# Refining an Antibody Fv Against a High-Potential Iron-Sulfur Protein

The target is a high-potential iron-sulfur protein from Pseudomonadota, a member of a family of small electron carriers built around an iron-sulfur cluster. The sequence used may be one domain of it. The binder is an antibody Fv with a heavy and a light chain. Every structure here is a computed model, and whether a mutation raised, lowered or preserved binding was likewise judged by computation, not by experiment.

Target sequence: MVSRRNFVKLAAVSASVPLLGQVSLSASAAEKVPADDPAALSLKYVEVASDATRTDKGGVAGADQICGNCRFYADSDTPDWGGCVLFQNRLVAKGGWCVGWVPAT

Starting binder sequence: VH: EVQLVQSGAEVKKPGESLKISCKASGYDLDELWLGWVRQMPGKGLEWMGIIELVDGSARYSPSFQGQVTISADKSISTAYLQWSSLKASDTAMYYCARFDFGRVGFDYWGQGTLVTVSS VL: DIQMTQSPSSLSASVGDRVTITCQASQDIRDFLNWYQQKPGKAPKLLIYDASKLQTGVPSRFSGSGSGTDFTLTISSLQPEDIATYYCQQMYDGPRYTFGQGTKVEIK

Here is the predicted structure of the unmutated complex.
Amino acid sequence: MVSRRNFVKLAAVSASVPLLGQVSLSASAAEKVPADDPAALSLKYVEVASDATRTDKGGVAGADQICGNCRFYADSDTPDWGGCVLFQNRLVAKGGWCVGWVPAT
Amino acid sequence: EVQLVQSGAEVKKPGESLKISCKASGYDLDELWLGWVRQMPGKGLEWMGIIELVDGSARYSPSFQGQVTISADKSISTAYLQWSSLKASDTAMYYCARFDFGRVGFDYWGQGTLVTVSS
Amino acid sequence: DIQMTQSPSSLSASVGDRVTITCQASQDIRDFLNWYQQKPGKAPKLLIYDASKLQTGVPSRFSGSGSGTDFTLTISSLQPEDIATYYCQQMYDGPRYTFGQGTKVEIK
Repeated sequence: MVSRRNFVKLAAVSASVPLLGQVSLSASAAEKVPADDPAALSLKYVEVASDATRTDKGGVAGADQICGNCRFYADSDTPDWGGCVLFQNRLVAKGGWCVGWVPAT
Repeated sequence: EVQLVQSGAEVKKPGESLKISCKASGYDLDELWLGWVRQMPGKGLEWMGIIELVDGSARYSPSFQGQVTISADKSISTAYLQWSSLKASDTAMYYCARFDFGRVGFDYWGQGTLVTVSS
Repeated sequence: DIQMTQSPSSLSASVGDRVTITCQASQDIRDFLNWYQQKPGKAPKLLIYDASKLQTGVPSRFSGSGSGTDFTLTISSLQPEDIATYYCQQMYDGPRYTFGQGTKVEIK
């Protein structure tokens, strides 16, 4: 159990972790997925779904597939952006898409 | 048909290096993520880490960070698990498994590679 | 990491018995939970994904339920070929896809 005082001492040693009350980085101030993120490049993530070639999948026409109707998507407090499980719950555009798309069902 | 074929069993001494492989076939390389799982004799499954083969990005369980290296050669659809200096406690079965985005899980598994490290 | 705790650690049951295995996550993982079967000497095999969906080729006597933190795998009528160790795995906190410790099922 790490106190605020211990965090400050550890931060003098640690370069970049703003941690800790809870020592977990689990996801409070979610940031948008950057365009150069390795996972985003790998999954061919686009912020505008029509920029991608999308094939029919899971009973949903490719043209209808967006992050907003993806299984991995959850609405956030940021309008038109939501958390995506494939990107460690960082924010993706609701109208975006990636090759990991699966219908919310 | 999707297959994951792992390299053969290894008998090693402490301090030796080792690199084992997992080759994927029957597969769309643009979406190939392979995970590694350790199972020590008589014990449960332990998640080690995952790699995306196309860009070579590896991410590790905290327990394995700095203990092993996960790498890939996308030209031959192969992921690797590597030790610079084996310990007796590295004796285990090592599985690779494919991440399936549709099912969100590891749907295909390699046959396993038994690594025995003893004096 | 998200801790996954299975209960029981082992059990023995008769052929035809209903078997229930539970898995508890240390935080809400929605329904991002899978179940695997590992028969002695074999690689693990995916049984259940998305907490409750049956993988292709898995007998209908297997079912999964739950969401959030509490999950259950049920075998409605245990068969001799179901001797295995069963593992849950959370798929929520990728890339750290942690397993439960396993539940060994034997026939008495």

Residues are numbered sequentially along each chain as shown, not by an antibody numbering scheme.

In its modelled pose, the starting design laid both chains across the target. On the heavy side, W33 and F101 reached target L43, and F101 also met L86 and G100. Heavy F99 touched L86, V104 lay against F72, and E31 against V99. Heavy E52 hydrogen-bonded to S42, D30 formed a salt bridge with K44, and R59 sat near the like-charged R90. On the light side, D31 and D50 formed salt bridges with target R71, while R30 hydrogen-bonded to that residue's backbone despite the matching charge. Light F32 packed against R71, F72 and V85, Y92 against V85, and P95 against Q88.

Each variant below was compared with the incumbent, the best design up to that point.

## 1. Heavy F101I

Introduced into this binder, F101I was predicted to be a neutral change for binding, so the starting design remained the incumbent. Heavy F101, in CDR-H3, had packed against target L43, L86 and G100. I101 kept L43 and L86, gave up G100, and met R5 and F7 in a shifted pose. Heavy W33 lost its contact with L43, and heavy E52 its hydrogen bond to S42. The new apolar contacts may have offset those losses, since isoleucine is still a greasy side chain.

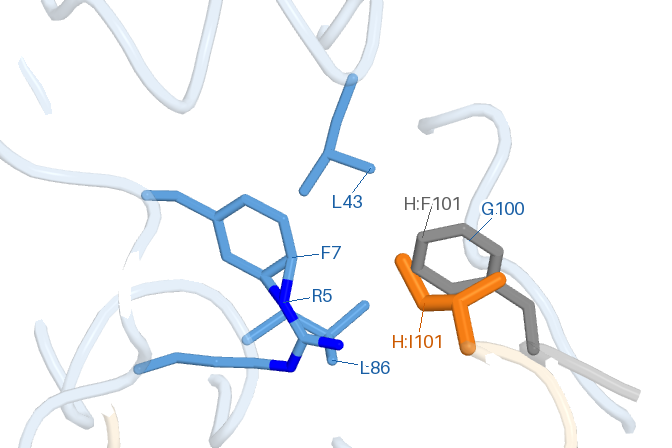
Heavy F101I, with the old side chain in gray, the new one in orange, and target residues R5, F7, L43, L86 and G100 in blue. In every panel, a dashed line is a polar contact in that particular model; the text goes by what most predictions agree on, which may be fewer bonds.

## 2. Heavy V104A

V104A was likely an improvement, by the model's estimate, and it became the new incumbent. Heavy V104, also in CDR-H3, had rested against target F72. The smaller A104 still touched F72, and heavy F101 now packed against that same ring as well. One inference is that trimming the side chain left room for the larger aromatic neighbor to share F72.

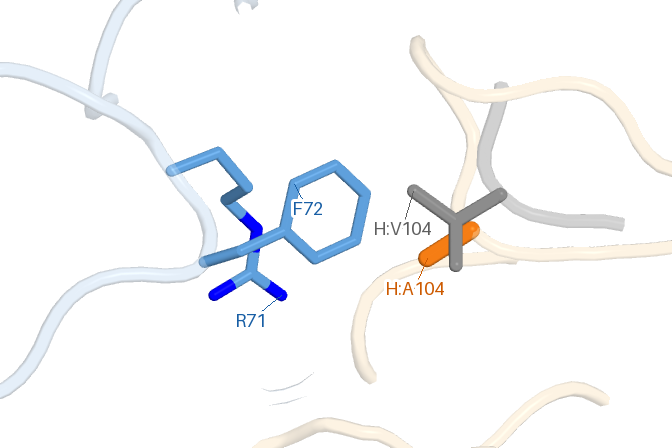
Heavy V104A, shown with target residues R71 and F72.

## 3. Light D93N

The D93N mutant should bind the target just as the incumbent does, according to the prediction, and the incumbent stayed in place. Light D93 is in CDR-L3, but neither the aspartate nor the asparagine held a steady contact with the target. The mutation removed a negative charge while barely changing the size, and with no partner nearby, that charge probably had little to act on.

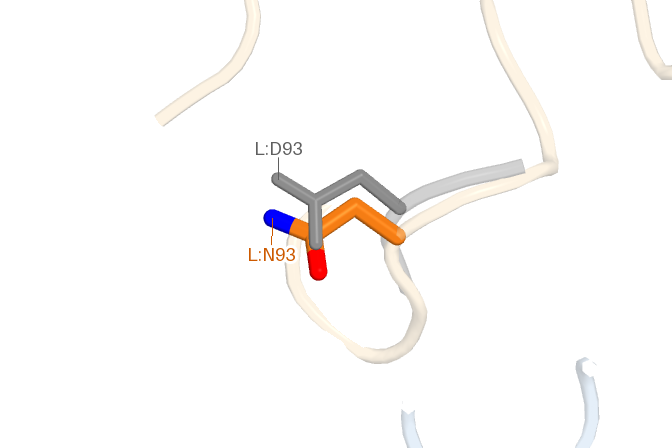
Light D93N, where no target residue is close enough to be drawn.

## 4. Light F32Y

Following F32Y, predicted binding to the target was sharply reduced, and the incumbent was kept. Light F32, in CDR-L1, had packed against target R71, F72 and V85. Tyrosine retains the aromatic ring and adds a hydroxyl group, yet the model could no longer place the variant with confidence, so its contacts cannot be read. The added polarity may have been unwelcome in a spot where the ring met F72 and V85.

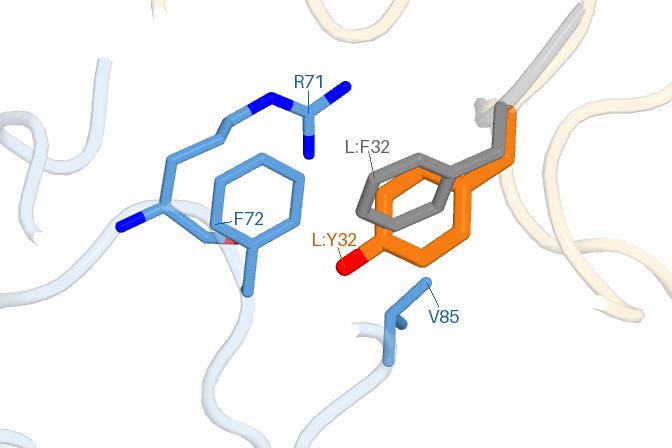
Light F32Y, laid onto the earlier design's pose, with target residues R71, F72 and V85.

## 5. Light R30K

The effect of R30K on binding, judged against the incumbent, was a predicted reduction, and the mutation was not carried forward. Light R30, in CDR-L1, had sat close to target R71, which has the same charge. K30 is also positive but made no steady contact. Losing a like-charged neighbor would not by itself be expected to hurt, so the contacts do not explain this result.

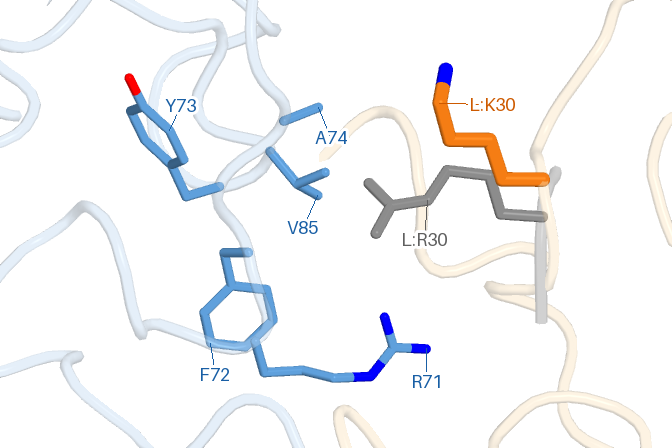
Light R30K, shown with target residues R71, F72, Y73, A74 and V85.

## 6. Light Y92N

Were the binder to take on Y92N, the predicted result would be a loss of binding; the incumbent held. Light Y92, in CDR-L3, had packed against target V85 and N89. In the variant, the backbone of light N92 hydrogen-bonded to target N89, and light G94 gained a backbone-to-backbone hydrogen bond with V85. These polar gains apparently did not make up for the large aromatic side chain, which a small asparagine cannot replace.

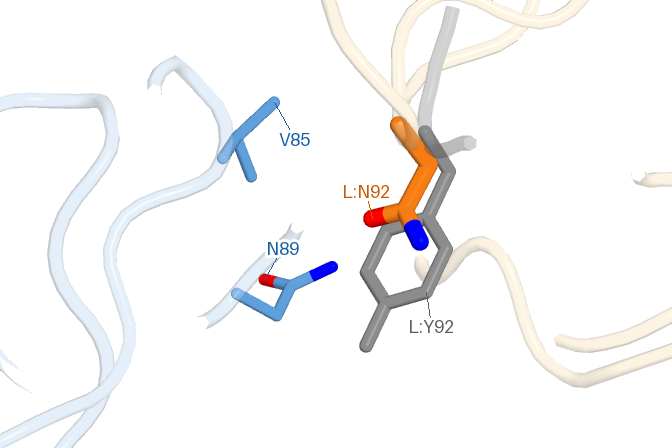
Light Y92N, shown with target residues V85 and N89.

## 7. Heavy G102E

Introduced into this binder, G102E was modelled as a neutral change for binding, and the incumbent was unchanged. Heavy G102, in CDR-H3, had only grazed target V102, and E102 did no more. The mutation brought in a longer, negatively charged side chain, but V102 is apolar and offers that charge no partner, which may be why nothing was gained.

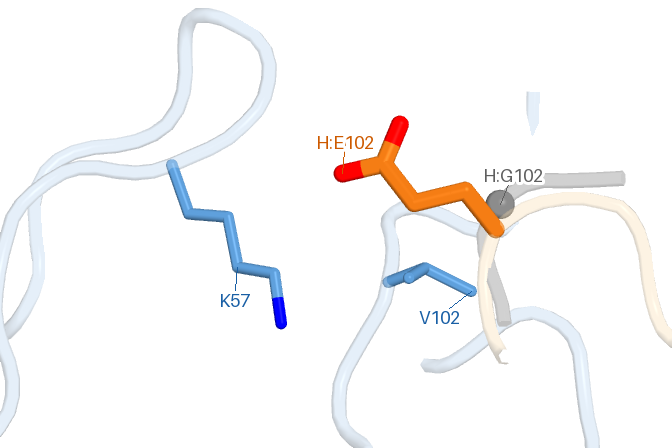
Heavy G102E, shown with target residues K57 and V102.

## 8. Light Q27E

Q27E was likely a wash, on the computed comparison, and the incumbent stayed. Light position 27, in CDR-L1, had no steady contact with the target as glutamine and none as glutamate. The two side chains are nearly the same size and differ mainly in charge. At a position this detached from the target, that difference probably had little effect.

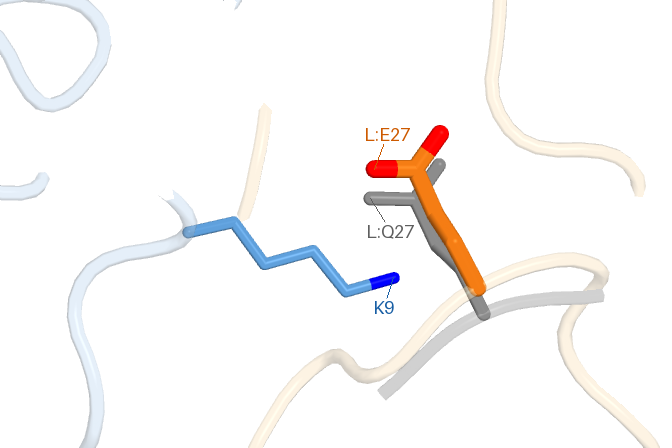
Light Q27E, shown with target residue K9.

## 9. Light R30P

The R30P mutant should bind the target far less avidly than the incumbent, the model predicted, and the incumbent was retained. Light R30 had again been the residue beside target R71. Proline is smaller and uncharged, and the variant settled into no pose that could be trusted. Together with R30K, this suggests that something specific to arginine was useful here, although its listed contact with R71, a like-charged one, does not show what.

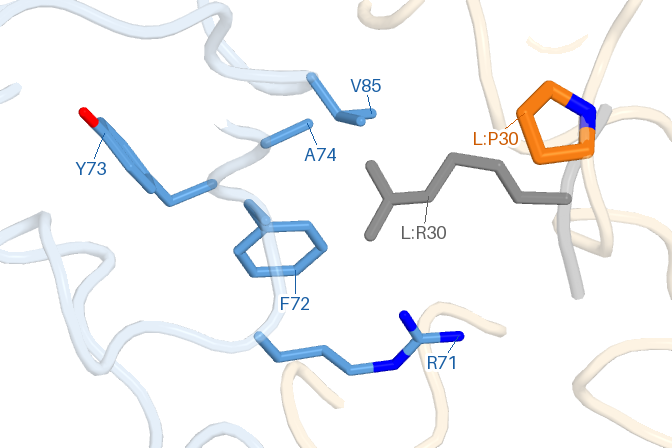
Light R30P, shown with target residues R71, F72, Y73, A74 and V85.

## 10. Heavy D30R

Following D30R, predicted binding to the target was unaltered, and the incumbent stayed as it was. Heavy D30, in CDR-H1, now touched target K44 only lightly, without the salt bridge seen in the starting design. The mutation reversed the charge, placing R30 near a lysine of the same sign. That this cost nothing suggests that K44 was too loosely engaged for the charge to matter much.

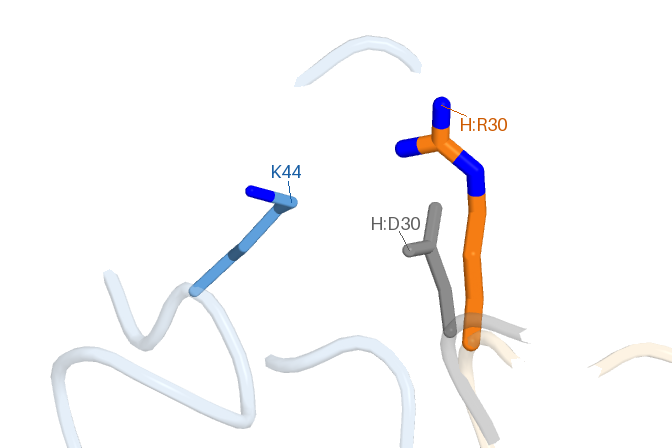
Heavy D30R, shown with target residue K44.

## 11. Light F32I

The effect of F32I on binding, judged against the incumbent, was a large predicted reduction, so the phenylalanine stayed. Light F32 had been lying against target R71, F72 and V85. Isoleucine is apolar too, but it is smaller and has no aromatic ring, and the model lost confidence in how the binder sat. Greasiness alone was apparently not enough at this position.

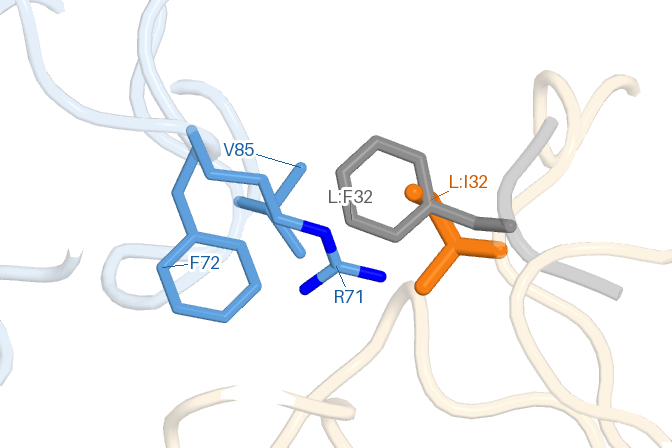
Light F32I, shown with target residues R71, F72 and V85.

## 12. Light D31P

Were the binder to take on D31P, the result would be a severe loss of binding, by prediction, and the incumbent remained. Light D31, in CDR-L1, had formed a salt bridge with target R71. Proline carries no charge and cannot form that bridge, and the variant had no reliable pose. The missing charge is a plausible cause, but proline also restricts the backbone, so this one variant cannot separate the two effects.

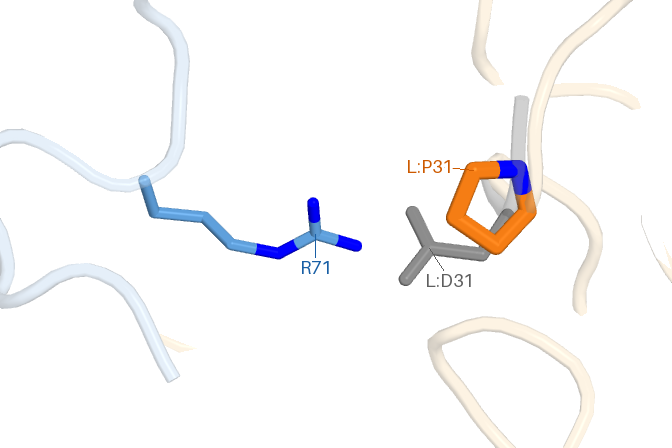
Light D31P, laid onto the earlier design's pose, with target residue R71.

## 13. Light F32L

Introduced into this binder, F32L was predicted to be a major setback for binding, and it was not kept. Light F32 again gave up its place against target R71, F72 and V85. Leucine is apolar and flexible but not aromatic, and no dependable pose emerged. The outcome matched that of isoleucine, which supports the inference that the aromatic ring itself was needed.

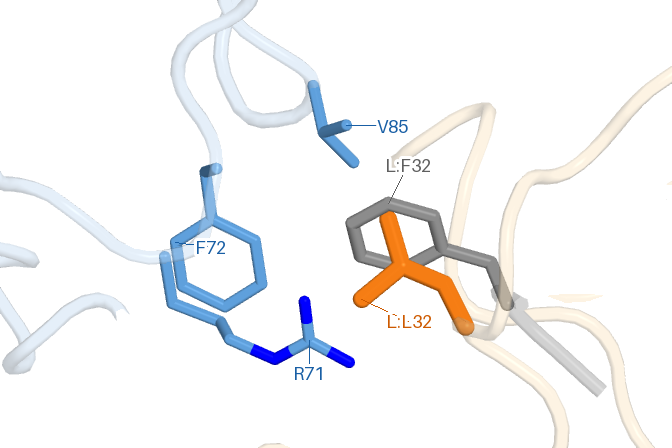
Light F32L, shown with target residues R71, F72 and V85.

## 14. Light Q55E

Q55E was likely an improvement, according to the computed ranking, and it joined V104A in the new incumbent. Light Q55 is in CDR-L2 and had no steady contact with the target; E55 had none either. The mutation added a negative charge at almost constant size. The contacts give no reason for the gain, so it is best treated as an observation about the prediction, not as a rule.

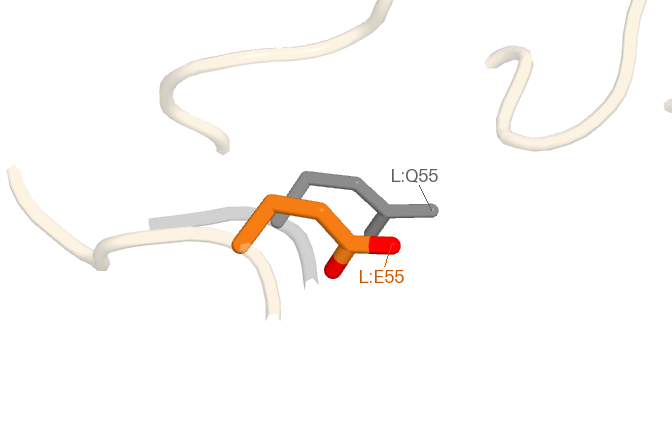
Light Q55E, where no target residue is close enough to be drawn.

## 15. Light F32N

The F32N mutant should bind the target far less avidly than the incumbent, the model indicated, and the incumbent stood. Asparagine replaced the aromatic, apolar side chain that had met target R71, F72 and V85 with a small polar one, and the pose could not be modelled with confidence. Tyrosine had kept the ring but added polarity; isoleucine and leucine had stayed apolar but lost the ring. Asparagine lacked both features.

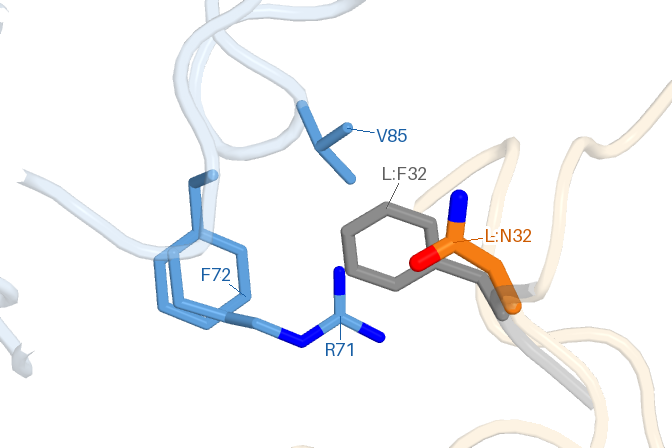
Light F32N, laid onto the earlier design's pose, with target residues R71, F72 and V85.

## 16. Light P95F

Following P95F, predicted binding to the target was greatly enhanced, and the variant became the new incumbent. Light P95, in CDR-L3, had made only slight contact with target Q88. F95 instead packed against L43 and L86, two apolar residues that suit a large, greasy ring. On the heavy chain, W33 now met S42, S57 hydrogen-bonded to S42, and the side chain of R59 hydrogen-bonded to the backbone of P38. The new apolar contact probably contributed, with the heavy-chain changes perhaps adding to it.

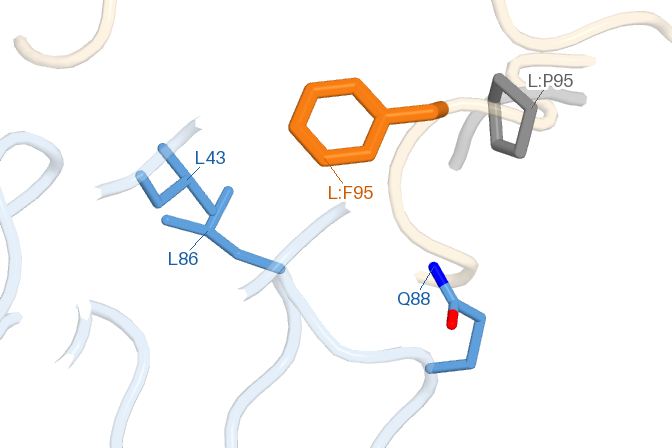
Light P95F, shown with target residues L43, L86 and Q88.

## 17. Light Y97P

The effect of Y97P on binding, judged against the incumbent, was predicted to be neutral, and Y97 was kept. Light Y97, in CDR-L3, had brushed target L86, and P97 had no steady contact. Elsewhere, heavy D55 gained a salt bridge with K44 and light M91 packed against F72, while heavy W33, D55 and S57 all lost their contacts with S42. These gains and losses may have roughly balanced.

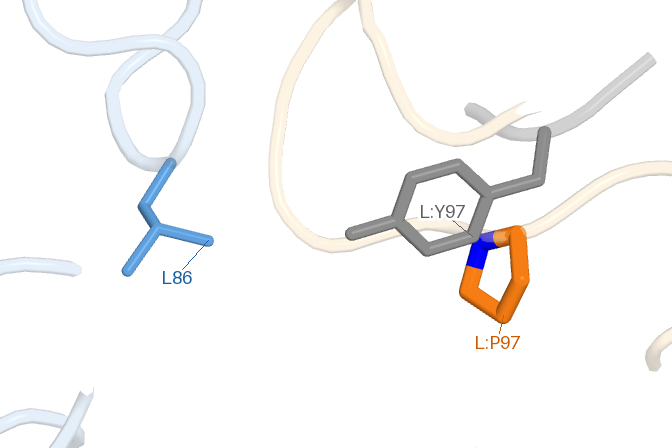
Light Y97P, shown with target residue L86.

## 18. Heavy R59S

Were the binder to take on R59S, the predicted result would be no change in binding, and the incumbent was left as it was. Heavy R59, in CDR-H2, had hydrogen-bonded to the backbone of target P38 and to S42, and had packed against A39. The short S59 reached none of them steadily. Losing so many contacts without a predicted penalty suggests that they contributed little on balance.

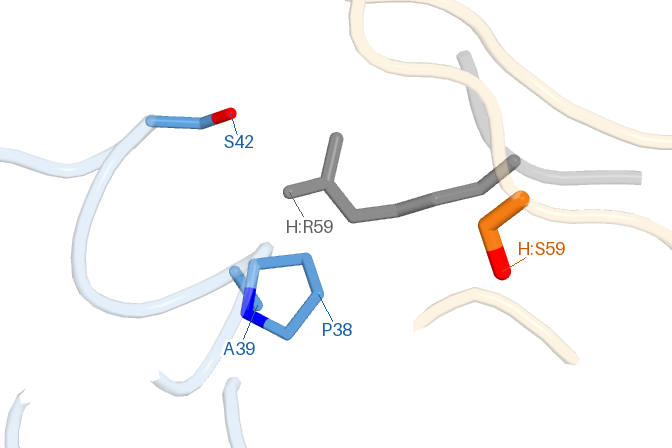
Heavy R59S, shown with target residues P38, A39 and S42.

## The final design

The best design carried heavy V104A, light Q55E and light P95F, and was predicted to bind far better than the starting design. Its modelled interface was confident.

Final binder sequence: VH: EVQLVQSGAEVKKPGESLKISCKASGYDLDELWLGWVRQMPGKGLEWMGIIELVDGSARYSPSFQGQVTISADKSISTAYLQWSSLKASDTAMYYCARFDFGRAGFDYWGQGTLVTVSS VL: DIQMTQSPSSLSASVGDRVTITCQASQDIRDFLNWYQQKPGKAPKLLIYDASKLETGVPSRFSGSGSGTDFTLTISSLQPEDIATYYCQQMYDGFRYTFGQGTKVEIK

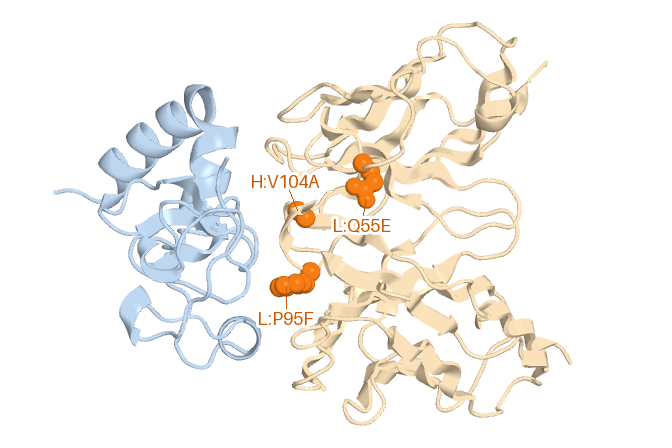
The whole final complex, with the target in pale blue, the binder in pale orange, and the side chains that differ from the start as orange spheres.

## What this target wants from a binder

The predictions favored a binder that pairs apolar, aromatic contacts with negative charge near target R71. The clearest requirement was at light position 32, beside R71, F72 and V85. There the side chain should be both aromatic and apolar: tyrosine, isoleucine, leucine and asparagine were all predicted to be far worse than phenylalanine.

Light position 95 favored a large aromatic side chain that could reach L43 and L86, and phenylalanine there brought the largest predicted gain. Light position 92 also favored an aromatic side chain, a tyrosine, against V85 and N89; backbone hydrogen bonds did not compensate for its loss. Heavy position 101 was more tolerant, accepting isoleucine as well as phenylalanine. At heavy position 104, a small alanine beside F72 was preferred to valine.

Near R71, light D31 is best kept as an acid, though the only evidence is a proline variant, which changed more than charge. Light D50 also formed a salt bridge with R71 but was never varied. Light R30 should stay arginine, for reasons the contacts do not reveal. The gain from glutamate at light position 55 is equally unexplained.

What to avoid, on these predictions, is proline at light positions 30 and 31, and any loss of the aromatic, apolar side chain at light position 32. Heavy D30 and R59 tolerated substitution, a reminder that a visible contact is not always an important one.